The target was a DUF4440 domain-containing protein from Actinomycetes.

Target sequence: MSDSDLQEIRDVVARIEHAQHGELVEEFVSLFRADAVWTTGHGKRLYGRDAIAEFTAGVLPGSTAEGTATYEVDRVLFLRPDVAAVTVRQQYRSRSGAETAAGAPMYVMTKEDGRWLLAANQNTIVVGSA

Starting antibody Fv, numbered sequentially along each chain: VH: EVQLVQSGAEVKKPGESLRISCKGSGYNFLRSFITWVRQMPGKGLEWMGRILLFDSETNYSPSFQGHVTISADKSISTAYLQWSSLKASDTAMYYCARVLIGSGSKLDYWGQGTLVTVSS VL: DIQMTQSPSSLSASVGDRVTITCRASQSIIRALNWYQQKPGKAPKLLIYAASNLESGVPSRFSGSGSGTDFTLTISSLQPEDFATYYCQQYLNYTGYTFGQGTKVEIK

Modelled complex:
């Protein structure tokens, strides 16, 4: 794994945050493989990019009205040179900046044709969090 | 501003059907569960169940499973609580409340309540 | 399901008093506990979430503490608007939330 792989992985996470903050449905969905799986924090499974797109189109609009989340890469574990498990610290804040909730997602990413893409996203609500 | 507005008070007889409503505004209703809470006269709060507005996935308290139906019409940002056959013991105040996806499980906005009176 | 027991069921207090209400869960709920205030004829209002976090707009005289099975809501200096019924609520199992039976805080 190279320094450019680590930077590109961090860039994908930064693009997740950017798309969430801008309510950019197509930008967010473009980060996923066609066969990606997303498990939401409430346990809903979304199989494939089409299901992810439908869900995102339904729930992302208006999502920033009450606050936003920051996404910070915690650790990157390379399972293979082209497969990574990425832990993320997710902190929700209100419009006034008050911490309102936290998440601890795990993203599995694969390098496809020179680009790192999301293969599996496991969102995790931190129980008892703000 | 976020609001949940419930339908008006109901006076019914045992055996009649009823559907009450909870309409959300000021936020994307699809991003939320709507939770129903019962309060019998002079008593505490009881969690009845919830519905995810995105796809109508429902969960019920064991105490209410089979006794009520929770549903939604997402095209008008509205959740429903309904009985096929009311009992006198259904006399209570009924609240709806919101839980946003990804915000934990706090009931941060509440409807004003719907009083249901069932008497013979 | 998880039973929530509040103590006391009612109390009388004067303006300025420090008031403490407890909530006990039948099994560990970690910190998955909210507190609500309800005034007569009104919907409940969220005060504290995740055991100890103050909801936006709630006065700082309210605080929550505890973890596991034992939780406390404290009002450091009771105000006239604080005479109400208070409920704890667990959310560890989000398909089967439960409330405590309530604690009524009355004027002495």
């Amino acid at each position: 794994m190279s320094d450019s792989d680590l930077q590109e992985i961090r860039d994908v996470v930064a693009r997740i945050e950017h798309a969430q903050h801008g309510e950019l449905v197509e930008e967010f969905v473009s980060l996923f493989r066609a066969d990606a799986v997303w498990t939401t924090g409430h346990g809903k499974r979304l199989y494939g990019r089409d299901a992810i797109a439908e869900f995102t189109a339904g729930v992302l609009p208006g999502s920033t009205a009450e606050g936003t989340a920051t996404y910070e890469v915690d650790r990157v574990l390379f399972l293979r040179p082209d497969v990574a498990a990425v832990t993320v610290r997710q902190q929700y804040r209100s419009r006034s900046g008050a911490e309102t909730a936290a998440g601890a997602p795990m993203y599995v990413m694969t390098k496809e044709d020179g680009r790192w893409l999301l293969a599996a996203n496991q969102n995790t609500i931190v129980v008892g969090s703000a | 501003e976020v609001q949940l507005v419930q339908s008006g008070a109901e006076v019914k007889k045992p055996g009649e059907s009823l559907r009450i409503s909870c309409k959300g505004s000021g936020y994307n209703f699809l991003r939320s569960f709507i939770t129903w809470v019962r309060q019998m006269p002079g008593k505490g709060l009881e969690w009845m169940g919830r519905i995810l507005l995105f796809d109508s996935e429902t969960n019920y308290s064991p105490s209410f499973q089979g006794h009520v139906t929770i549903s939604a019409d997402k095209s008008i940002s509205t959740a429903y609580l309904q009985w096929s056959s009311l009992k006198a013991s259904d006399t209570a105040m009924y609240y709806c409340a919101r839980v946003l996806i990804g915000s934990g499980s706090k009931l941060d906005y509440w409807g004003q309540g719907t009083l249901v009176t069932v008497s013979s | 399901d998880i039973q929530m027991t509040q103590s006391p069921s009612s109390l009388s207090a004067s303006v300025g008093d420090r008031v403490t209400i407890t909530c006990r869960a039948s099994q560990s709920i970690i910190r998955a506990l909210n507190w609500y205030q309800q005034k007569p004829g009104k919907a409940p209002k969220l005060l504290i979430y995740a055991a100890s976090n103050l909801e936006s707009g709630v006065p700082s005289r309210f605080s929550g503490s505890g973890s596991g099975t034992d939780f406390t809501l404290t009002i450091s200096s009771l105000q006239p608007e604080d005479f109400a019924t208070y409920y704890c609520q667990q959310y560890l199992n989000y398909t089967g939330y439960t409330f405590g039976q309530g604690t009524k805080v009355e004027i002495k």

All structures and binding effects described here were predicted by computation, not measured in a laboratory.

The first variant paired heavy-chain Leu52Ser with heavy-chain Arg98Tyr and underperformed the starting design in silico by a wide margin. Leu52, in CDR-H2, had rested against target His42, and Arg98, in CDR-H3, had formed a salt bridge with target Glu66. Serine offers little nonpolar surface and tyrosine no positive charge, but the variant could not be placed reliably on the target, and neither mutation could be blamed alone.

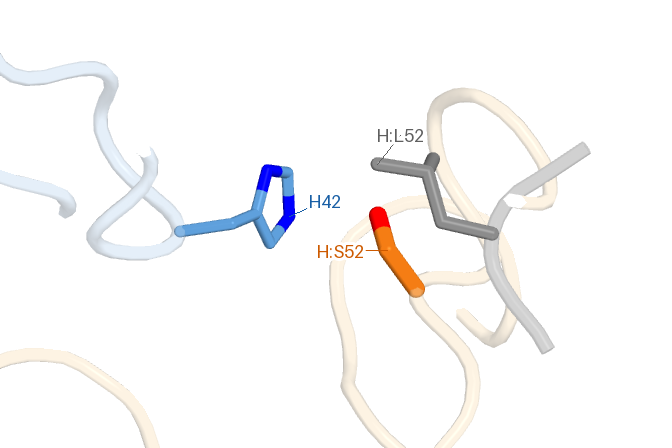
Heavy-chain Leu52Ser near target His42, with the old side chain gray, the new one orange and target residues blue. Dashes in these pictures mark polar contacts in a single prediction; the description keeps to bonds found in a majority of the models.

Heavy-chain Phe54Ile was predicted to destabilize the complex severely. This CDR-H2 ring had lain against target Lys44, on a strand, and target Glu54 and Phe55, on a helix. The mutant had no dependable binding arrangement. Isoleucine is also hydrophobic, so the ring's breadth and flat shape probably mattered.

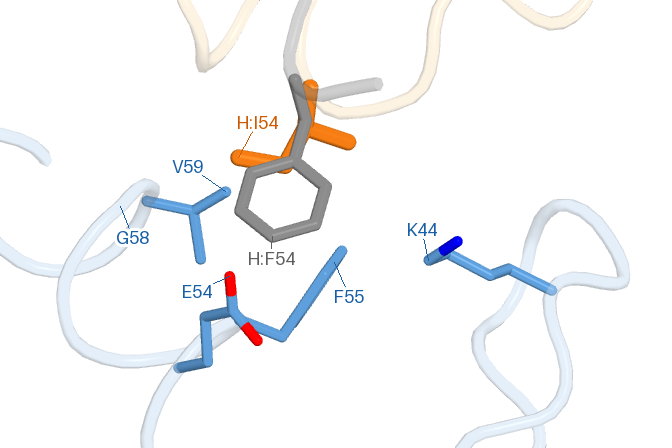
Heavy-chain Phe54Ile beside target Lys44, Glu54, Phe55, Gly58 and Val59.

Heavy-chain Phe54Ser also greatly underperformed in silico. Its position on the target was again uncertain, and a small polar side chain presumably could not cover the surface that the ring had spanned.

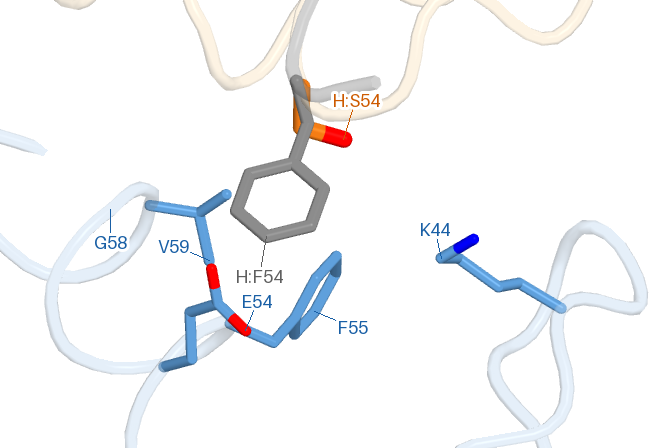
Heavy-chain Phe54Ser, laid onto the earlier design's pose, with target Lys44, Glu54, Phe55, Gly58 and Val59.

With heavy-chain Asn28Asp, the complex was predicted to be strongly destabilized. Asn28, in CDR-H1, had hydrogen-bonded to the backbone of target Gly58 and Pro61. Aspartate has nearly the same shape, but cannot donate hydrogen bonds to carbonyl oxygens and brings a negative charge near them. That explanation remained an inference, since no trustworthy complex emerged.

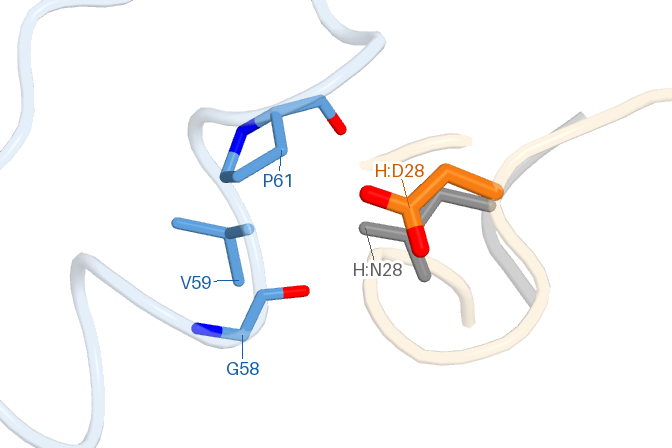
Heavy-chain Asn28Asp near target Gly58, Val59 and Pro61.

Heavy-chain Arg98Pro together with light-chain Tyr91Ile underperformed badly in silico. Proline could not replace the salt bridge to target Glu66 and might have distorted the base of CDR-H3, while Tyr91, in CDR-L3, had only grazed target Gly128. The binding mode was unresolved, as was each mutation's share of the loss.

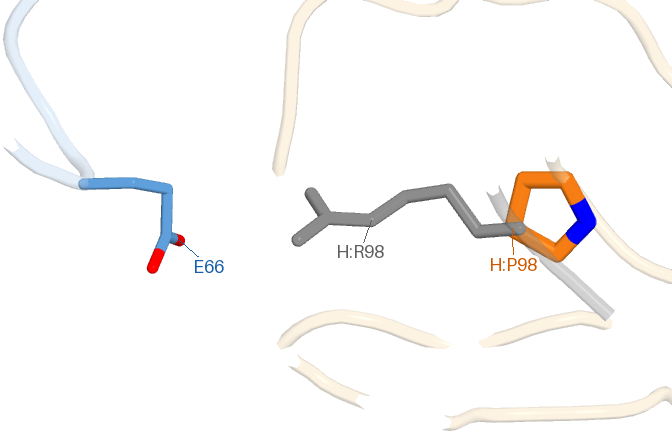
Heavy-chain Arg98Pro near target Glu66.

Heavy-chain Leu52Phe was predicted to stabilize the complex and became the running best. The new ring kept leucine's contact with target His42 and also reached target Phe55, while heavy-chain Ile101 traded its contact with His42 for one with target Val59. A larger aromatic side chain apparently fitted well between the two target rings.

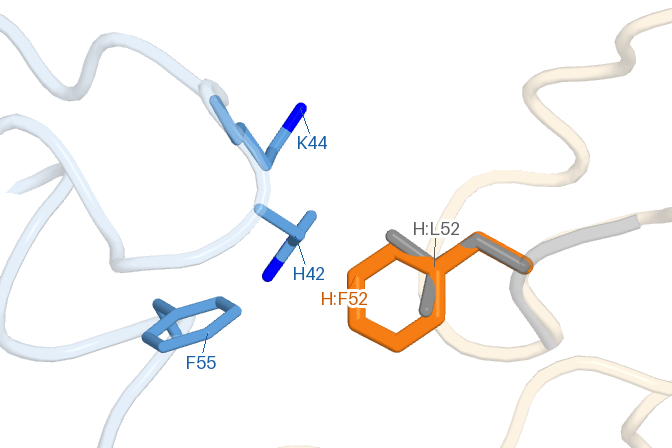
Heavy-chain Leu52Phe among target His42, Lys44 and Phe55.

Heavy-chain Ile101Leu performed about as well as the running best in silico and was not kept. At this CDR-H3 position, isoleucine had touched target Val59, and leucine touched both Val59 and His42. The added contact brought no evident benefit, suggesting that either aliphatic shape would serve.

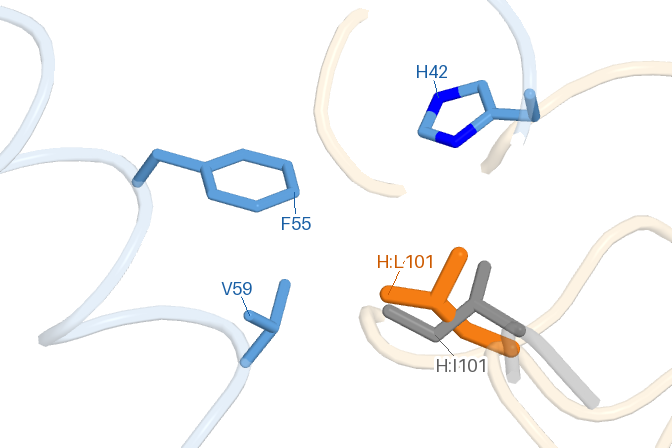
Heavy-chain Ile101Leu with target His42, Phe55 and Val59.

Heavy-chain Gly104Asn outperformed the running best in silico and replaced it. Glycine had made no lasting contact from this part of CDR-H3, whereas asparagine hydrogen-bonded to the backbone of target Thr100, on a strand, and Ser129, in the C-terminal tail. An amide can both donate and accept hydrogen bonds, which suits exposed backbone. The gain apparently outweighed a lost contact between light-chain Asn53 and target Ala130.

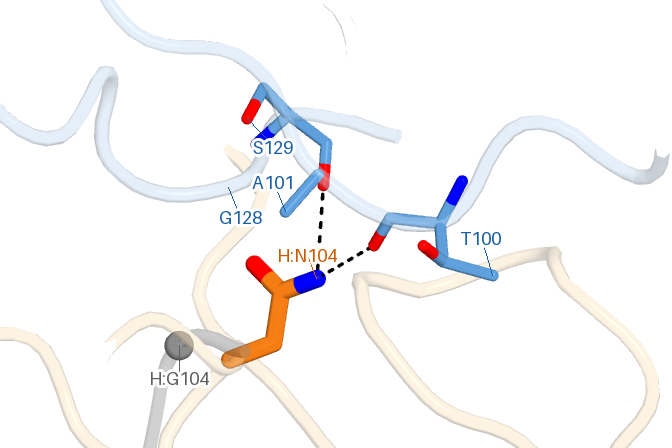
Heavy-chain Gly104Asn beside target Thr100, Ala101, Gly128 and Ser129.

The light-chain pair Arg31Asp and Tyr91His was predicted to destabilize the complex. In CDR-L1, Asp31 kept arginine's contact with target Gly128 and added a hydrogen bond to its backbone, while His91 lost tyrosine's faint touch on the same residue. Light-chain Ile30 and Asn53 also gained contacts with target Val127 and Ala130, respectively. These mostly favorable changes did not explain the decline.

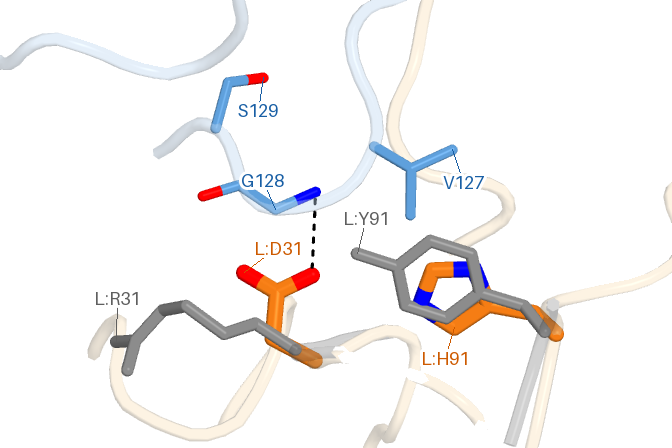
Light-chain Arg31Asp and Tyr91His near target Val127, Gly128 and Ser129.

Heavy-chain Phe52Ile underperformed the running best in silico by a large margin. Isoleucine held on to neither target His42 nor Phe55, and heavy-chain Ile101 lost target Val59. Since leucine had reached His42 from here, hydrophobicity alone seemed insufficient. Isoleucine branches closer to the backbone and probably put its bulk in the wrong place.

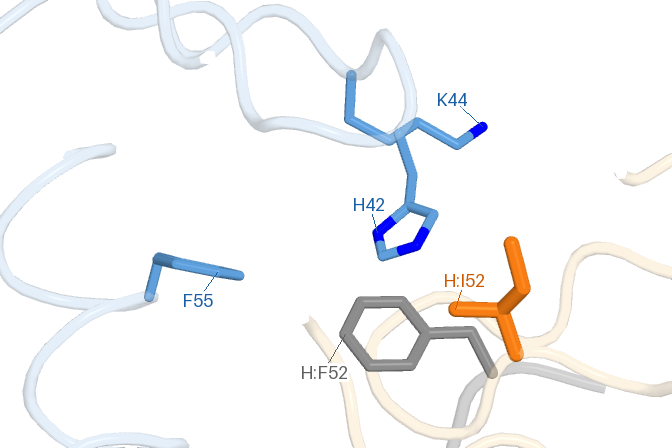
Heavy-chain Phe52Ile with target His42, Lys44 and Phe55.

Heavy-chain Gly102Ser, combined with light-chain Thr95Val, was predicted to stabilize the complex, and both were carried forward. Gly102, in CDR-H3, had only brushed target Ala101 and Ile125, whereas serine settled against target Tyr92. Position 95, in CDR-L3, made no persistent contact before or after, but neighboring light-chain Tyr94 gained contacts with target Ile125 and Val127, and light-chain Ile30 with Val127. Serine may have filled a small gap and valine may have adjusted its loop, but their effects were not separated.

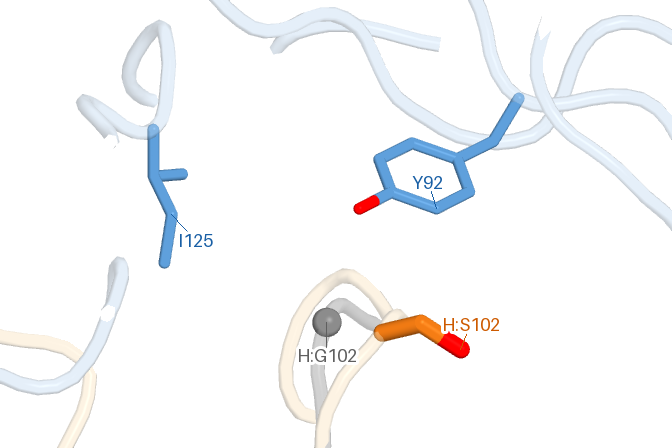
Heavy-chain Gly102Ser near target Tyr92 and Ile125.

Heavy-chain Asp55Glu was predicted to destabilize the complex sharply. Asp55, in CDR-H2, had formed a salt bridge with target Lys44, and the mutant found no convincing placement. Glutamate keeps the charge but is one methylene longer, so the site probably depended on aspartate's precise reach or on its support of the loop's shape.

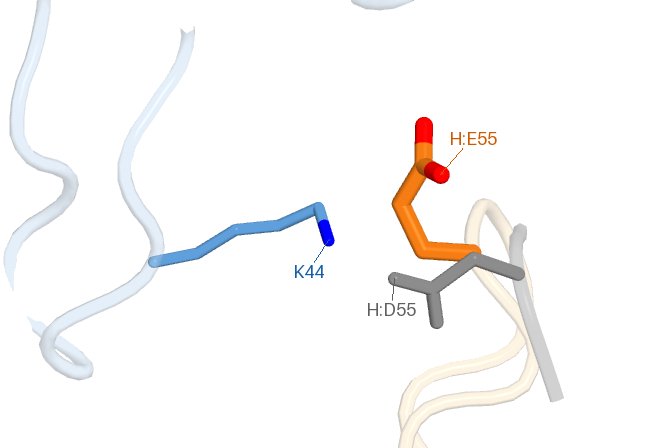
Heavy-chain Asp55Glu near target Lys44.

The variant with heavy-chain Leu30Met and light-chain Arg31Tyr underperformed in silico. Methionine, in CDR-H1, preserved leucine's contact with target Gly58, but tyrosine merely skimmed target Val127 and Gly128, where arginine had lain against Gly128. Heavy-chain Ser102 lost target Tyr92, and heavy-chain Asn104 and light-chain Tyr49 lost their hydrogen bonds to target Thr100 and Glu99, respectively. Their new contacts, Asn104 with target His42 and Tyr49 with target Ala130, apparently did not compensate.

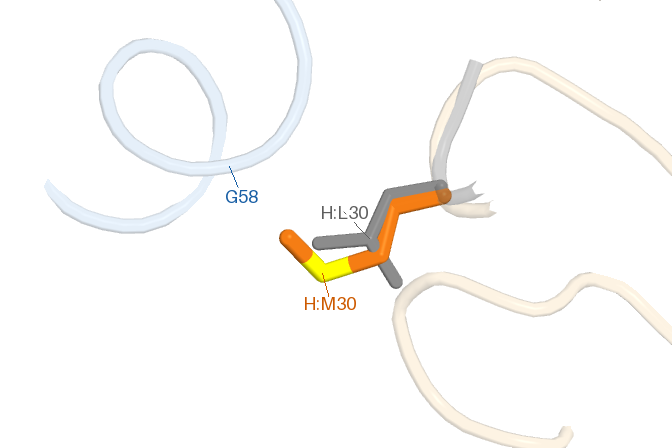
Heavy-chain Leu30Met beside target Gly58.

Light-chain Tyr49Glu with light-chain Ala50Val was predicted to destabilize the complex. Tyr49, a framework residue, had covered target Thr100 and hydrogen-bonded to the backbone of target Glu99, whereas glutamate, lacking both ring and donor, hardly reached Thr100. Val50, in CDR-L2, met target Gly128 and Ser129 more fully than alanine had, and heavy-chain Ser102 gained a hydrogen bond to target Glu66. However, heavy-chain Asn104 lost its bond to Thr100, light-chain Tyr94 lost one to Gly128, and light-chain Ile30 left target Val127. Either mutation could have caused this rearrangement.

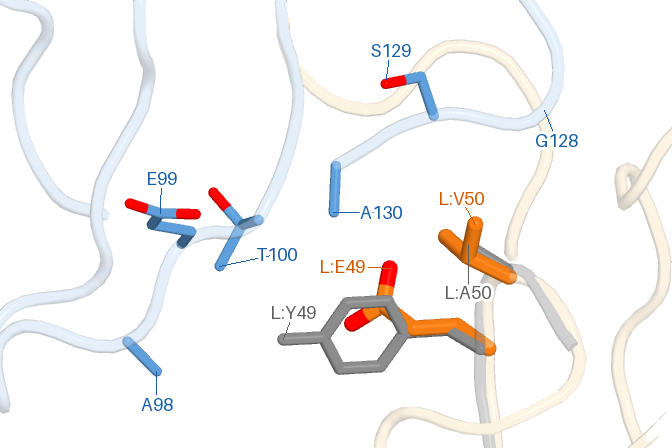
Light-chain Tyr49Glu and Ala50Val near target Ala98, Glu99, Thr100, Gly128, Ser129 and Ala130.

Heavy-chain Phe54Ser, now made in the running best, greatly underperformed it in silico. The ring had contacted target Lys44, Glu54, Phe55 and Gly58, while serine only grazed target Phe55 and Val59. Across the interface, light-chain Ile30 and Tyr94 lost target Val127, and Tyr94 lost its hydrogen bond to target Gly128. The ring therefore seemed to help seat the whole antibody.

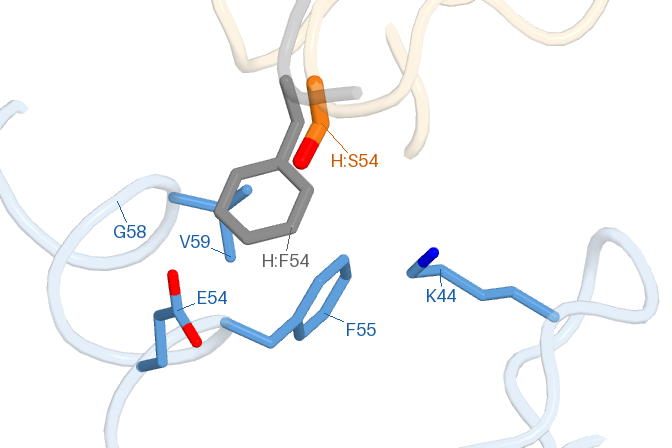
Heavy-chain Phe54Ser with target Lys44, Glu54, Phe55, Gly58 and Val59.

Together, heavy-chain Leu30Ile and light-chain Tyr91Arg were predicted to destabilize the complex severely. Isoleucine still touched target Gly58, and arginine replaced a marginal contact with target Gly128 by a hydrogen bond to the backbone of target Ser129. Heavy-chain Phe52 gained target Lys44, and heavy-chain Ser102 bonded to target Glu66 but left Tyr92. Light-chain Tyr49 and Tyr94 lost target Thr100 and Ile125, respectively. Lost packing may have outweighed the new bonds, though the contacts did not clearly account for so large a drop.

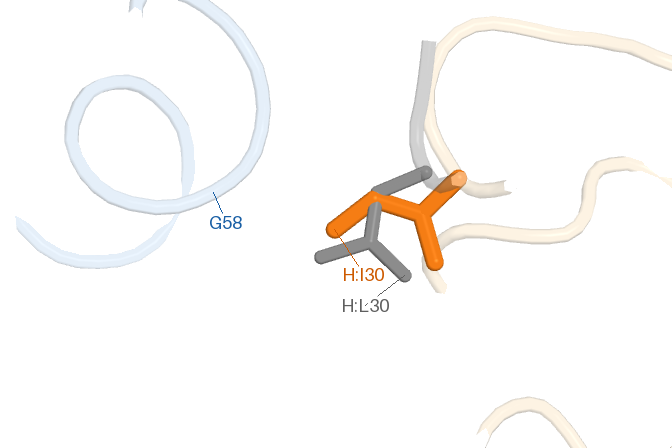
Heavy-chain Leu30Ile beside target Gly58.

The best design overall carried heavy-chain Leu52Phe, Gly102Ser and Gly104Asn with light-chain Thr95Val. It far outperformed the starting design in silico, and its interface was predicted with confidence.

Final design: VH: EVQLVQSGAEVKKPGESLRISCKGSGYNFLRSFITWVRQMPGKGLEWMGRIFLFDSETNYSPSFQGHVTISADKSISTAYLQWSSLKASDTAMYYCARVLISSNSKLDYWGQGTLVTVSS VL: DIQMTQSPSSLSASVGDRVTITCRASQSIIRALNWYQQKPGKAPKLLIYAASNLESGVPSRFSGSGSGTDFTLTISSLQPEDFATYYCQQYLNYVGYTFGQGTKVEIK

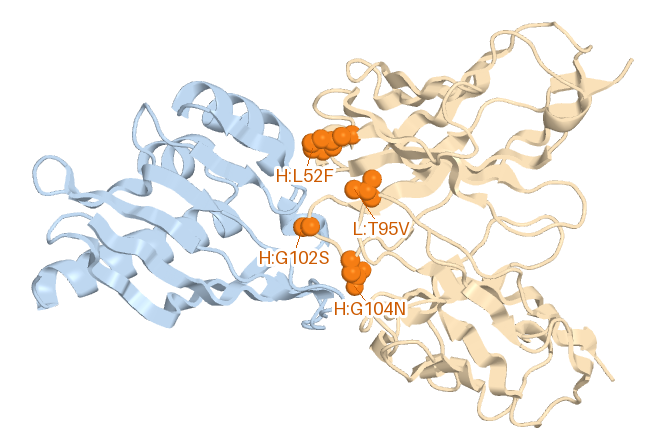
The whole final complex, with the target pale blue, the binder pale orange and the side chains that differ from the start as orange spheres.

Against this target, the predictions favored aromatic rings at heavy-chain positions 52 and 54, facing the patch around target Phe55, and a short acidic side chain at heavy-chain 55 for target Lys44. Heavy-chain 101 accepted isoleucine or leucine against target Val59. Exposed target backbone was well served by asparagine, at heavy-chain 28 for Gly58 and Pro61 and at heavy-chain 104 for Thr100. The best model also placed a small serine at heavy-chain 102 against target Tyr92, light-chain Tyr49 on target Glu99 and Thr100, and light-chain Ile30, Arg31 and Tyr94 along the target's tail from Ile125 to Gly128.

The predictions argued against isoleucine at heavy-chain 52 or 54, serine at 54, aspartate at 28 and glutamate at 55. Changes at heavy-chain 30 and 98 and light-chain 31, 49, 50 and 91 fared poorly too, but only ever appeared in pairs, so the case against each was weaker. Overall, the predictions favored new contacts that left the aromatic packing and the existing backbone hydrogen bonds in place.